# Editing a minibinder against a Prosopis pectinesterase inhibitor-like protein

How do you grip a helical surface where oily side chains lie next to charged ones? Covering the oily groups sheds ordered water, but covering a charge is costly unless it finds a partner. That is the problem at this site on a pectinesterase inhibitor-like protein from Prosopis, approached here with a 64-residue, two-helix minibinder. The structures and outcomes that follow are all predictions, with no measured affinity behind them.

Target sequence: MKMETLISAFILVALLSSSYQYQPSTARSVFANDLIDQVCQKTRNPSLCESTLESDPRSAGSDTKGLAHIVCDKSLDNANETLYKVVPELVGKAREKAVVDKLQSCRLIYAVIVTDVSSAVAQLDSGKNDVALSYLEIAANGTDSCEKVFTLVPPKMKSPLSDRDNPLMSLIHIAQDIIHLLV

Starting binder: MLEIQLKGLKVMKDITEEMIEYYEDLIDNGDADEEDYEILQYKKAQLEFIEEQIEIVEEMIANQ

This is the structural model for those sequences.
């Protein structure tokens, strides 16, 4: 009796905690944002997903596949900026040969990332979603490899590229999560 | 797809050539240590591999 009453109270608290969920939305452009909100809530980073897609005017007219394509394009833009601008600037400022060597290794890694994200877009456009996901996984592993070049390869040091690698990995993961929603 | 891979390989070639120039300049200036000579040989081997992959992909494109 007493134990059954306590169990029922725990179940009720758990249900109330999980049923908090009434959350009226007052979003302005409701029709355009409904798909973005639905898609982004299913990703590993809903906040970054929403800010990324809402910042791009192409999102308003896109289906789920189009939203995946937009996130891939943003990932590609980010990777290209790192490859052609950020890393060369850091190489120009570096004072130690070991730092230059690690940065140049990351340039090679980012050339692979750019190639793989570009390949993923081509495969997505061809309806080969599983192949697109595989290319994006390789690209995401590339961002981690660039970090590890600094943190795990002697001489070990803090990565000067974490502010590039980490957001890019997040964008790639969001693209994968959106592609997973496609049938 | 082959065109995307070819573009990526050509970027990697350009980067590897810049690295080779860096180590060759160290040697020319008398600033290279023994490890720098070994790295240069490794980069040259990487360049040869990249150039072989470019040739293979270019042949595949030509035979489409």
């Amino acid at each position: 009796m007493k134990m059954e009453t306590l169990i029922s109270a725990f179940i009720l608290v758990a249900l109330l905690s999980s049923s908090y969920q009434y959350q009226p939305s007052t979003a302005r452009s409701v029709f355009a944002n409904d798909l973005i909100d639905q898609v982004c809530q299913k990703t590993r980073n809903p906040s970054l997903c929403e800010s990324t897609l809402e910042s791009d005017p192409r999102s308003a007219g896109s289906d789920t596949k189009g939203l995946a394509h937009i996130v891939c394009d943003k990932s590609l833009d980010n990777a290209n900026e790192t490859l052609y601008k950020v890393v060369p600037e850091l190489v120009g400022k570096a004072r130690e040969k070991a730092v230059v060597d690690k940065l140049q290794s990351c340039r090679l890694i980012y050339a692979v990332i750019v190639t793989d994200v570009s390949s993923a877009v081509a495969q997505l456009d061809s309806g080969k979603n599983d192949v697109a996901l595989s290319y994006l996984e390789i690209a995401a592993n590339g961002t981690d490899s660039c970090e590890k070049v600094f943190t795990l390869v002697p001489p070990k040091m803090k990565s000067p590229l974490s502010d590039r690698d980490n957001p890019l990995m997040s964008l790639i993961h969001i693209a994968q999560d959106i592609i997973h929603l496609l049938v | 797809m082959l065109e995307i891979q070819l573009k990526g390989l050509k970027v990697m070639k350009d980067i590897t050539e810049e690295m080779i120039e860096y180590y060759e300049d160290l040697i020319d200036n008398g600033d290279a240590d023994e490890e720098d000579y070994e790295i240069l040989q490794y980069k040259k081997a990487q360049l040869e591999f990249i150039e072989e992959q470019i040739e293979i992909v270019e042949e595949m494109i030509a035979n489409q």

The binder's first helix runs from the target's Ser119 and Tyr135, past Leu108 and Arg107, to Asp101 and Lys97. Each variant is built from the running best and compared with it.

## I15F/I39L

Binder Ile15, in the first helix, rests against the target's Arg107 and Leu108, while Ile39, in the second, grazes target Asp101. They become phenylalanine and leucine.

The variant ranks lower, and its placement on the target is uncertain. A rigid ring may be too bulky at position 15, though Leu39 could also be responsible.

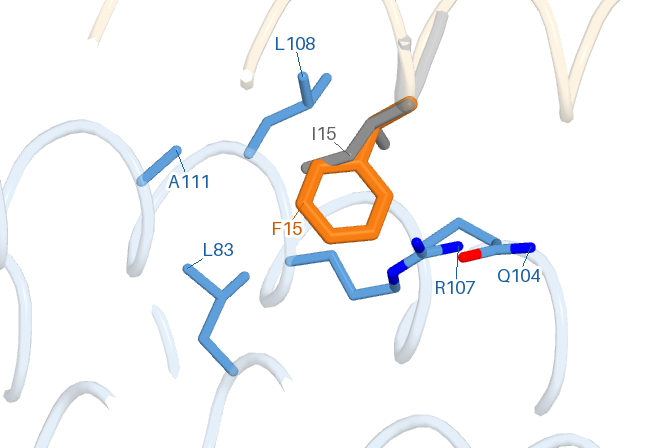
I15F is overlaid on the earlier pose near target Arg107 and Leu108, with the old side chain gray, the new one orange and target residues blue. Here and below, any dashes link polar atoms that lie close in one sampled model; the discussion ignores those that don't recur across predictions.

## M60Q

Met60, late in the binder's second helix, has no consistent contact with the target. Here it becomes polar glutamine.

The edit is predicted to be neutral. Gln60 also stays clear of the target, which probably explains the indifference, and the starting design remains the running best.

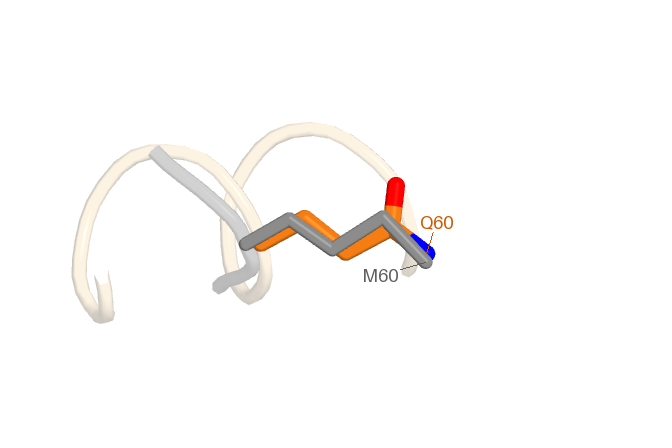
M60Q is shown with no target residue close enough to draw.

## T16V/Y22F

Both edits remove a hydroxyl from the binder's first helix. Thr16 only brushes target Leu108, and Tyr22 just reaches target Lys97.

Together they are predicted to be beneficial, and both enter the running best. Val16 now sits against Leu108, and Phe22 lies against the target's Lys97 and Val100. Replacing threonine's hydroxyl with a methyl plausibly suits a leucine neighbour, but the gain cannot be divided between the edits.

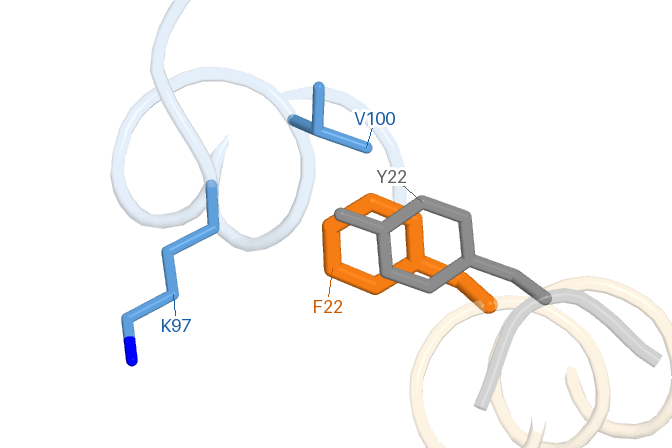
Y22F appears beside target Lys97 and Val100.

## I15V/I39G

Binder Ile15, against target Arg107 and Leu108, loses a carbon. Ile39, lightly touching target Asp101, loses its whole side chain.

This variant ranks far lower, with no dependable bound arrangement. Valine may underfill the space beside Leu108, and flexible glycine may loosen the second helix.

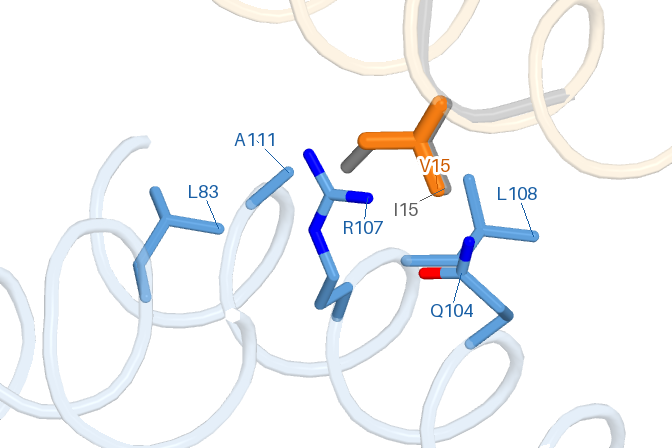
I15V is superimposed on the earlier pose, among target Leu83, Gln104, Arg107, Leu108 and Ala111.

## E18G/D36M

Two binder acids are replaced. Glu18, in the first helix, forms a salt bridge with target Arg107, and Asp36, in the second, lies against target Lys97 and pairs with its charge.

The combination is predicted to be very harmful, leaving the binding geometry unresolved. Neither glycine nor methionine can form a salt bridge, so lost charge pairing is a likely cause. Glycine may also weaken the helix.

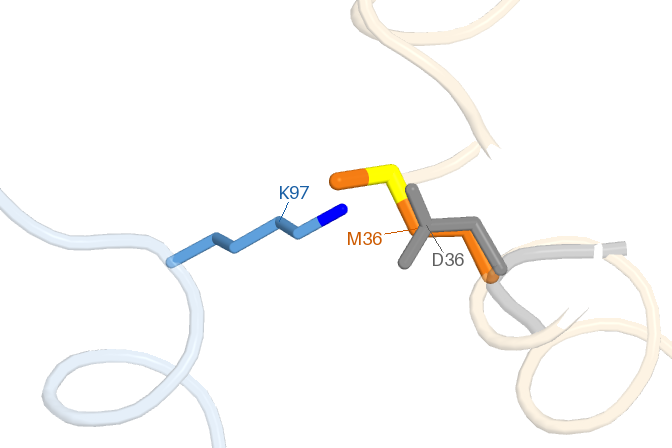
D36M is set onto the earlier pose next to target Lys97.

## Q41A

Gln41, in the binder's second helix, makes no lasting contact with the target. It is shortened to alanine.

The ranking is essentially unchanged, and the edit is not kept. Ala41 likewise makes no contact, and alanine is comfortable in helices, so probably little is disturbed.

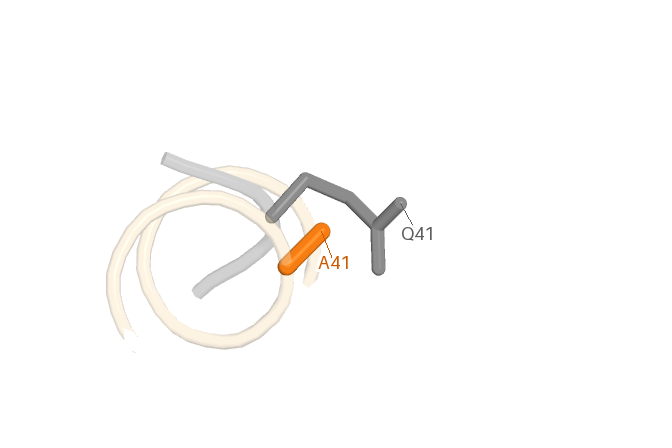
Q41A is pictured without target residues, as none lies near enough.

## V11Y/F22H

Binder Val11 skims the target's Leu83, Tyr84 and Ala111, and Phe22 covers target Lys97 and Val100. These first-helix residues become tyrosine and histidine.

The pair is predicted to be deleterious, and where the binder sits becomes unclear. Tyrosine could crowd a space that valine fits, or the smaller, more polar histidine could be a poorer partner for Val100.

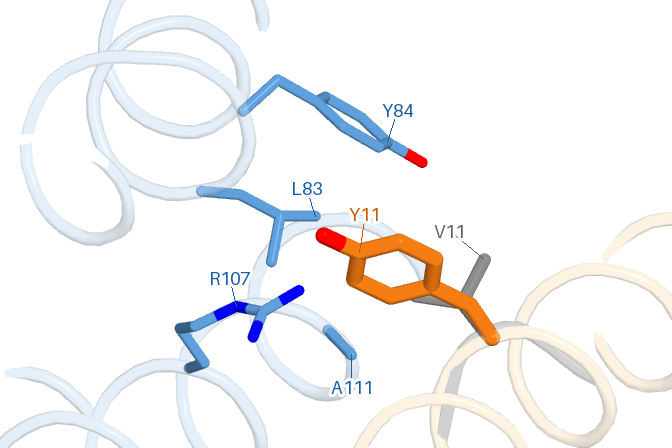
V11Y is laid over the earlier pose by target Leu83, Tyr84, Arg107 and Ala111.

## M12Y/I15V

Binder Met12 lies across the target's Leu108, Ala111 and Val112. It becomes tyrosine, while Ile15, a turn away against target Arg107 and Leu108, shrinks to valine.

The result ranks lower and cannot be placed reliably. Both variants containing Val15 have now lost ground, which hints that the full isoleucine matters, although neither tests it alone. A stiff ring may also fit poorly at position 12.

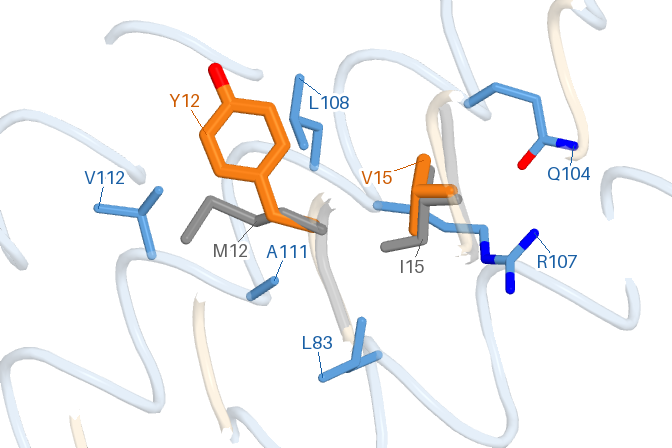
M12Y and I15V are overlaid on the earlier pose around target Arg107, Leu108, Ala111 and Val112.

## F22Y/Y23R

Binder Phe22, against target Lys97 and Val100, returns to tyrosine. Its neighbour Tyr23, hydrogen-bonded to target Asp101, becomes arginine.

These edits are predicted to be helpful and are carried forward. Tyr22 keeps the same partners, suggesting that either ring serves, while Arg23 forms a salt bridge with Asp101. That charge pair is the likeliest source of the gain, though it is not isolated. Elsewhere, binder Ile4 picks up target Thr115, and binder Met12 lets go of target Val112.

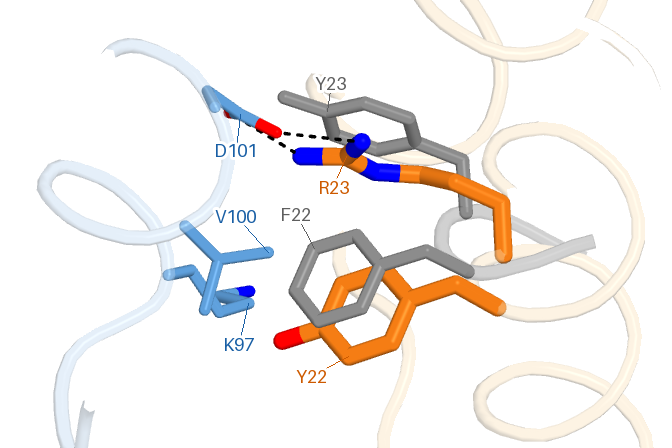
F22Y and Y23R appear with target Lys97, Val100 and Asp101.

## D33P/I39Q

Asp33, in the loop between the binder's helices, forms a salt bridge with target Lys97, and Ile39 lies at the fringe of target Asp101. They become proline and glutamine.

The variant ranks much lower, and no trustworthy complex emerges. Proline removes a charge and constrains the loop, either of which could hurt. Every replacement of Ile39 has also accompanied a drop, so it may help support the binder's fold.

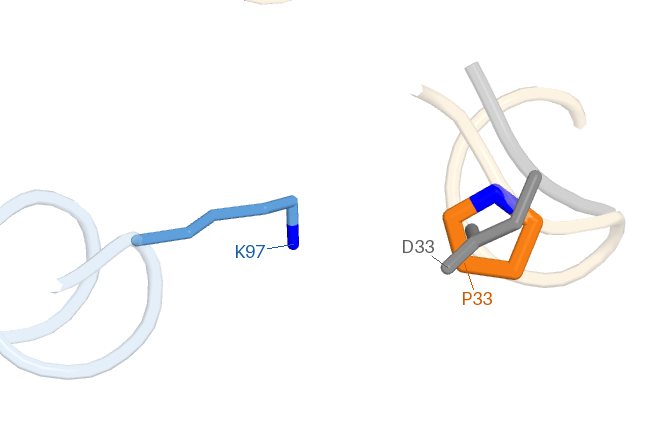
D33P is shown with target Lys97.

## I4L/E55G

Binder Ile4, early in the first helix, nestles against target Thr115 and Ser118 and becomes its isomer, leucine. Glu55, in the second helix with no regular target partner, becomes glycine.

The changes are predicted to be harmful. Leu4 keeps Ser118 but loses Thr115, and binder Gln5 loses its hydrogen bond to target Ser119. Isoleucine's branching may fit better here, or glycine may destabilize the second helix.

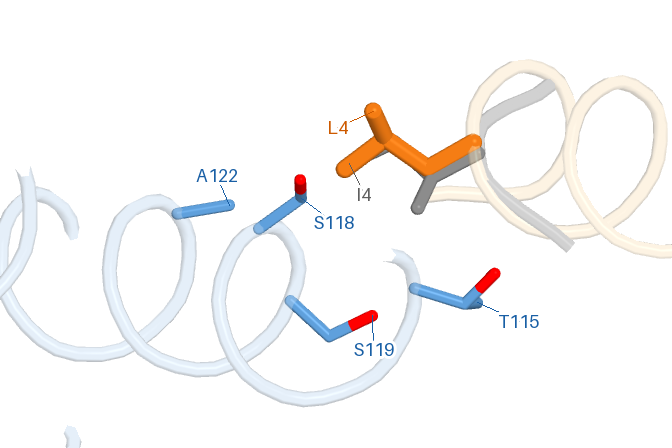
I4L appears among target Thr115, Ser118, Ser119 and Ala122.

## M12L/D33R

Binder Met12, now resting only on target Leu108, becomes leucine. Asp33, the loop's partner for target Lys97, becomes arginine.

This pair is predicted to be strongly deleterious, and the binder's position is left in doubt. Charge reversal is the natural suspect, since arginine should repel the lysine that aspartate attracted. Branched leucine may also fit less readily than a flexible, unbranched chain.

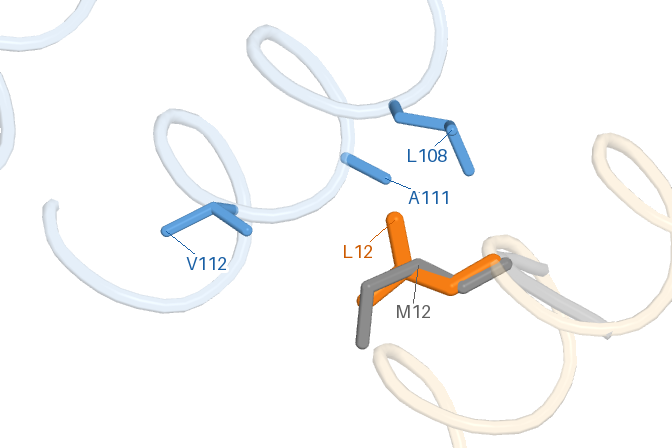
M12L is superimposed on the earlier pose near target Leu108, Ala111 and Val112.

## M12Q/L26F

Binder Met12, against target Leu108, becomes glutamine. Leu26, late in the first helix and in glancing contact with target Lys97, becomes phenylalanine.

The variant ranks far higher and becomes the running best. Gln12 retains Leu108, and Phe26 settles against Lys97. Binder Arg23 now also touches Lys97, bringing like charges close, while binder Gln5 loses its hydrogen bond to target Ser119.

An aromatic face plausibly suits lysine's long hydrocarbon stem, and glutamine keeps much of methionine's slender shape. Either edit, or both, could drive the gain.

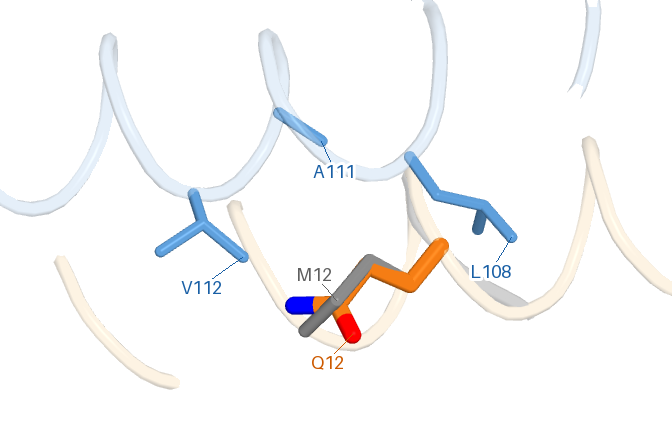
M12Q is drawn beside target Leu108, Ala111 and Val112.

## I4K/R23Y

Binder Ile4, against target Thr115 and Ser118, becomes lysine. Arg23, which pairs with target Asp101 and leans on the like-charged Lys97, reverts to tyrosine.

The ranking falls sharply, with no well-defined binding mode. Tyrosine cannot keep the salt bridge, and lysine puts a charge where a hydrophobic group fitted. Earlier designs docked with Tyr23, so the reversion alone may not explain the drop.

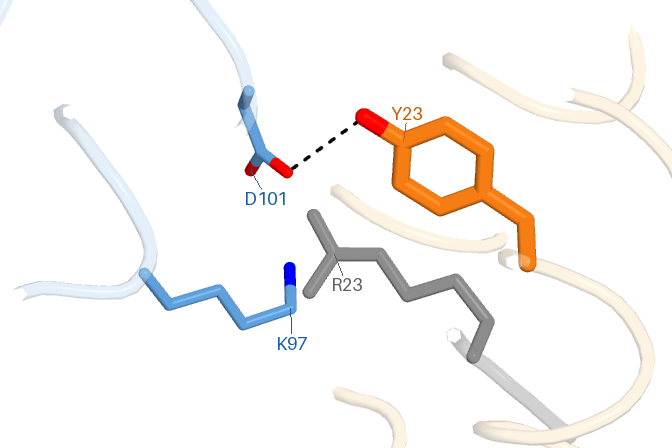
R23Y is shown with target Lys97 and Asp101.

## M1F

Met1, at the binder's nonhelical tip, lies against target Ser119 and Tyr135. It alone changes, to phenylalanine.

The edit is predicted to be deleterious. Phe1 touches the same residues, binder Gln5 regains its hydrogen bond to Ser119, and binder Arg23 loses contact with target Lys97. These shifts do not clearly explain the result.

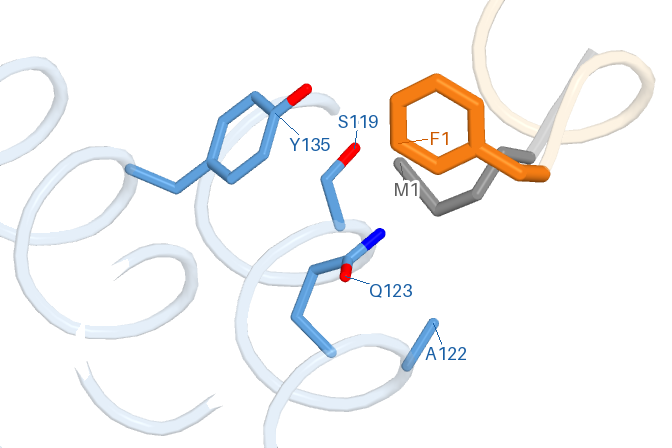
M1F appears near target Ser119, Ala122, Gln123 and Tyr135.

## Y42E

Tyr42, in the binder's second helix, has no persistent target contact. It becomes negatively charged glutamate.

This variant ranks higher and takes over as the running best. Glu42 also stays off the target, so contacts do not account for the gain. An indirect effect on the helix or on overall charge is possible.

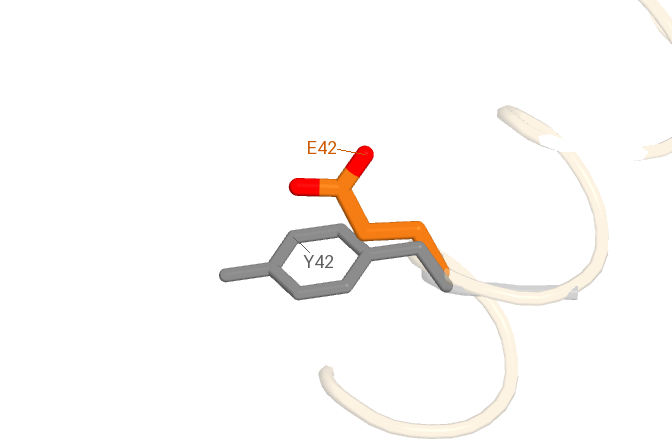
Y42E is shown with no target residue within drawing range.

## The overall best design

The best design carries M12Q/T16V/Y23R/L26F/Y42E, with position 22 back at its original tyrosine. It ranks far higher than the start, and its interface is predicted with confidence.

Final binder: MLEIQLKGLKVQKDIVEEMIEYREDFIDNGDADEEDYEILQEKKAQLEFIEEQIEIVEEMIANQ

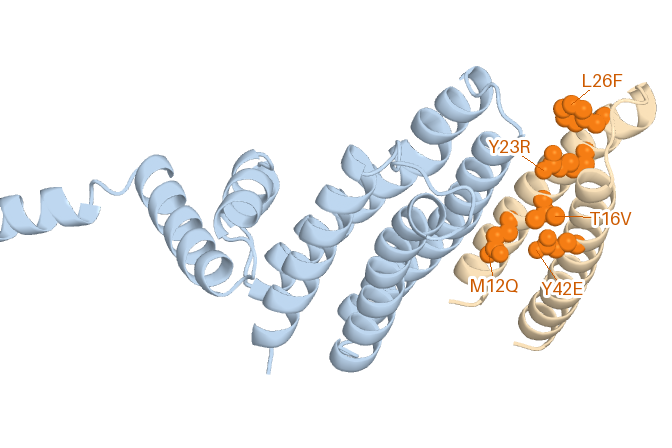
The final complex shows the target in pale blue, the binder in pale orange and side chains that differ from the start as orange spheres.

## What this target wants

Most of these preferences are inferred from paired edits. In the middle of the site, the predictions favor moderately sized side chains: binder Ile15, Val16 and slender Gln12 around target Leu108, and Val11 against target Leu83 and Ala111. Binder Met19 adds contact with target Gln104. At the tip, they favor binder Met1 by target Ser119 and Tyr135, and Ile4 by target Thr115 and Ser118.

For the target's charges, they favor opposite charges on the binder: Glu18 for Arg107, Arg23 for Asp101 and Asp36 for Lys97, with aromatic rings at binder positions 22 and 26 against that lysine. Binder Asp33 looks worth keeping, although its salt bridge is absent from the final model. Away from the interface, glutamate is preferred to tyrosine at binder position 42.

The predictions argue against rings at binder positions 1, 11, 12 and 15, shrinking Ile15, replacing Ile4 or Ile39, putting glycine in the helices, and removing or reversing the charges that pair with the target.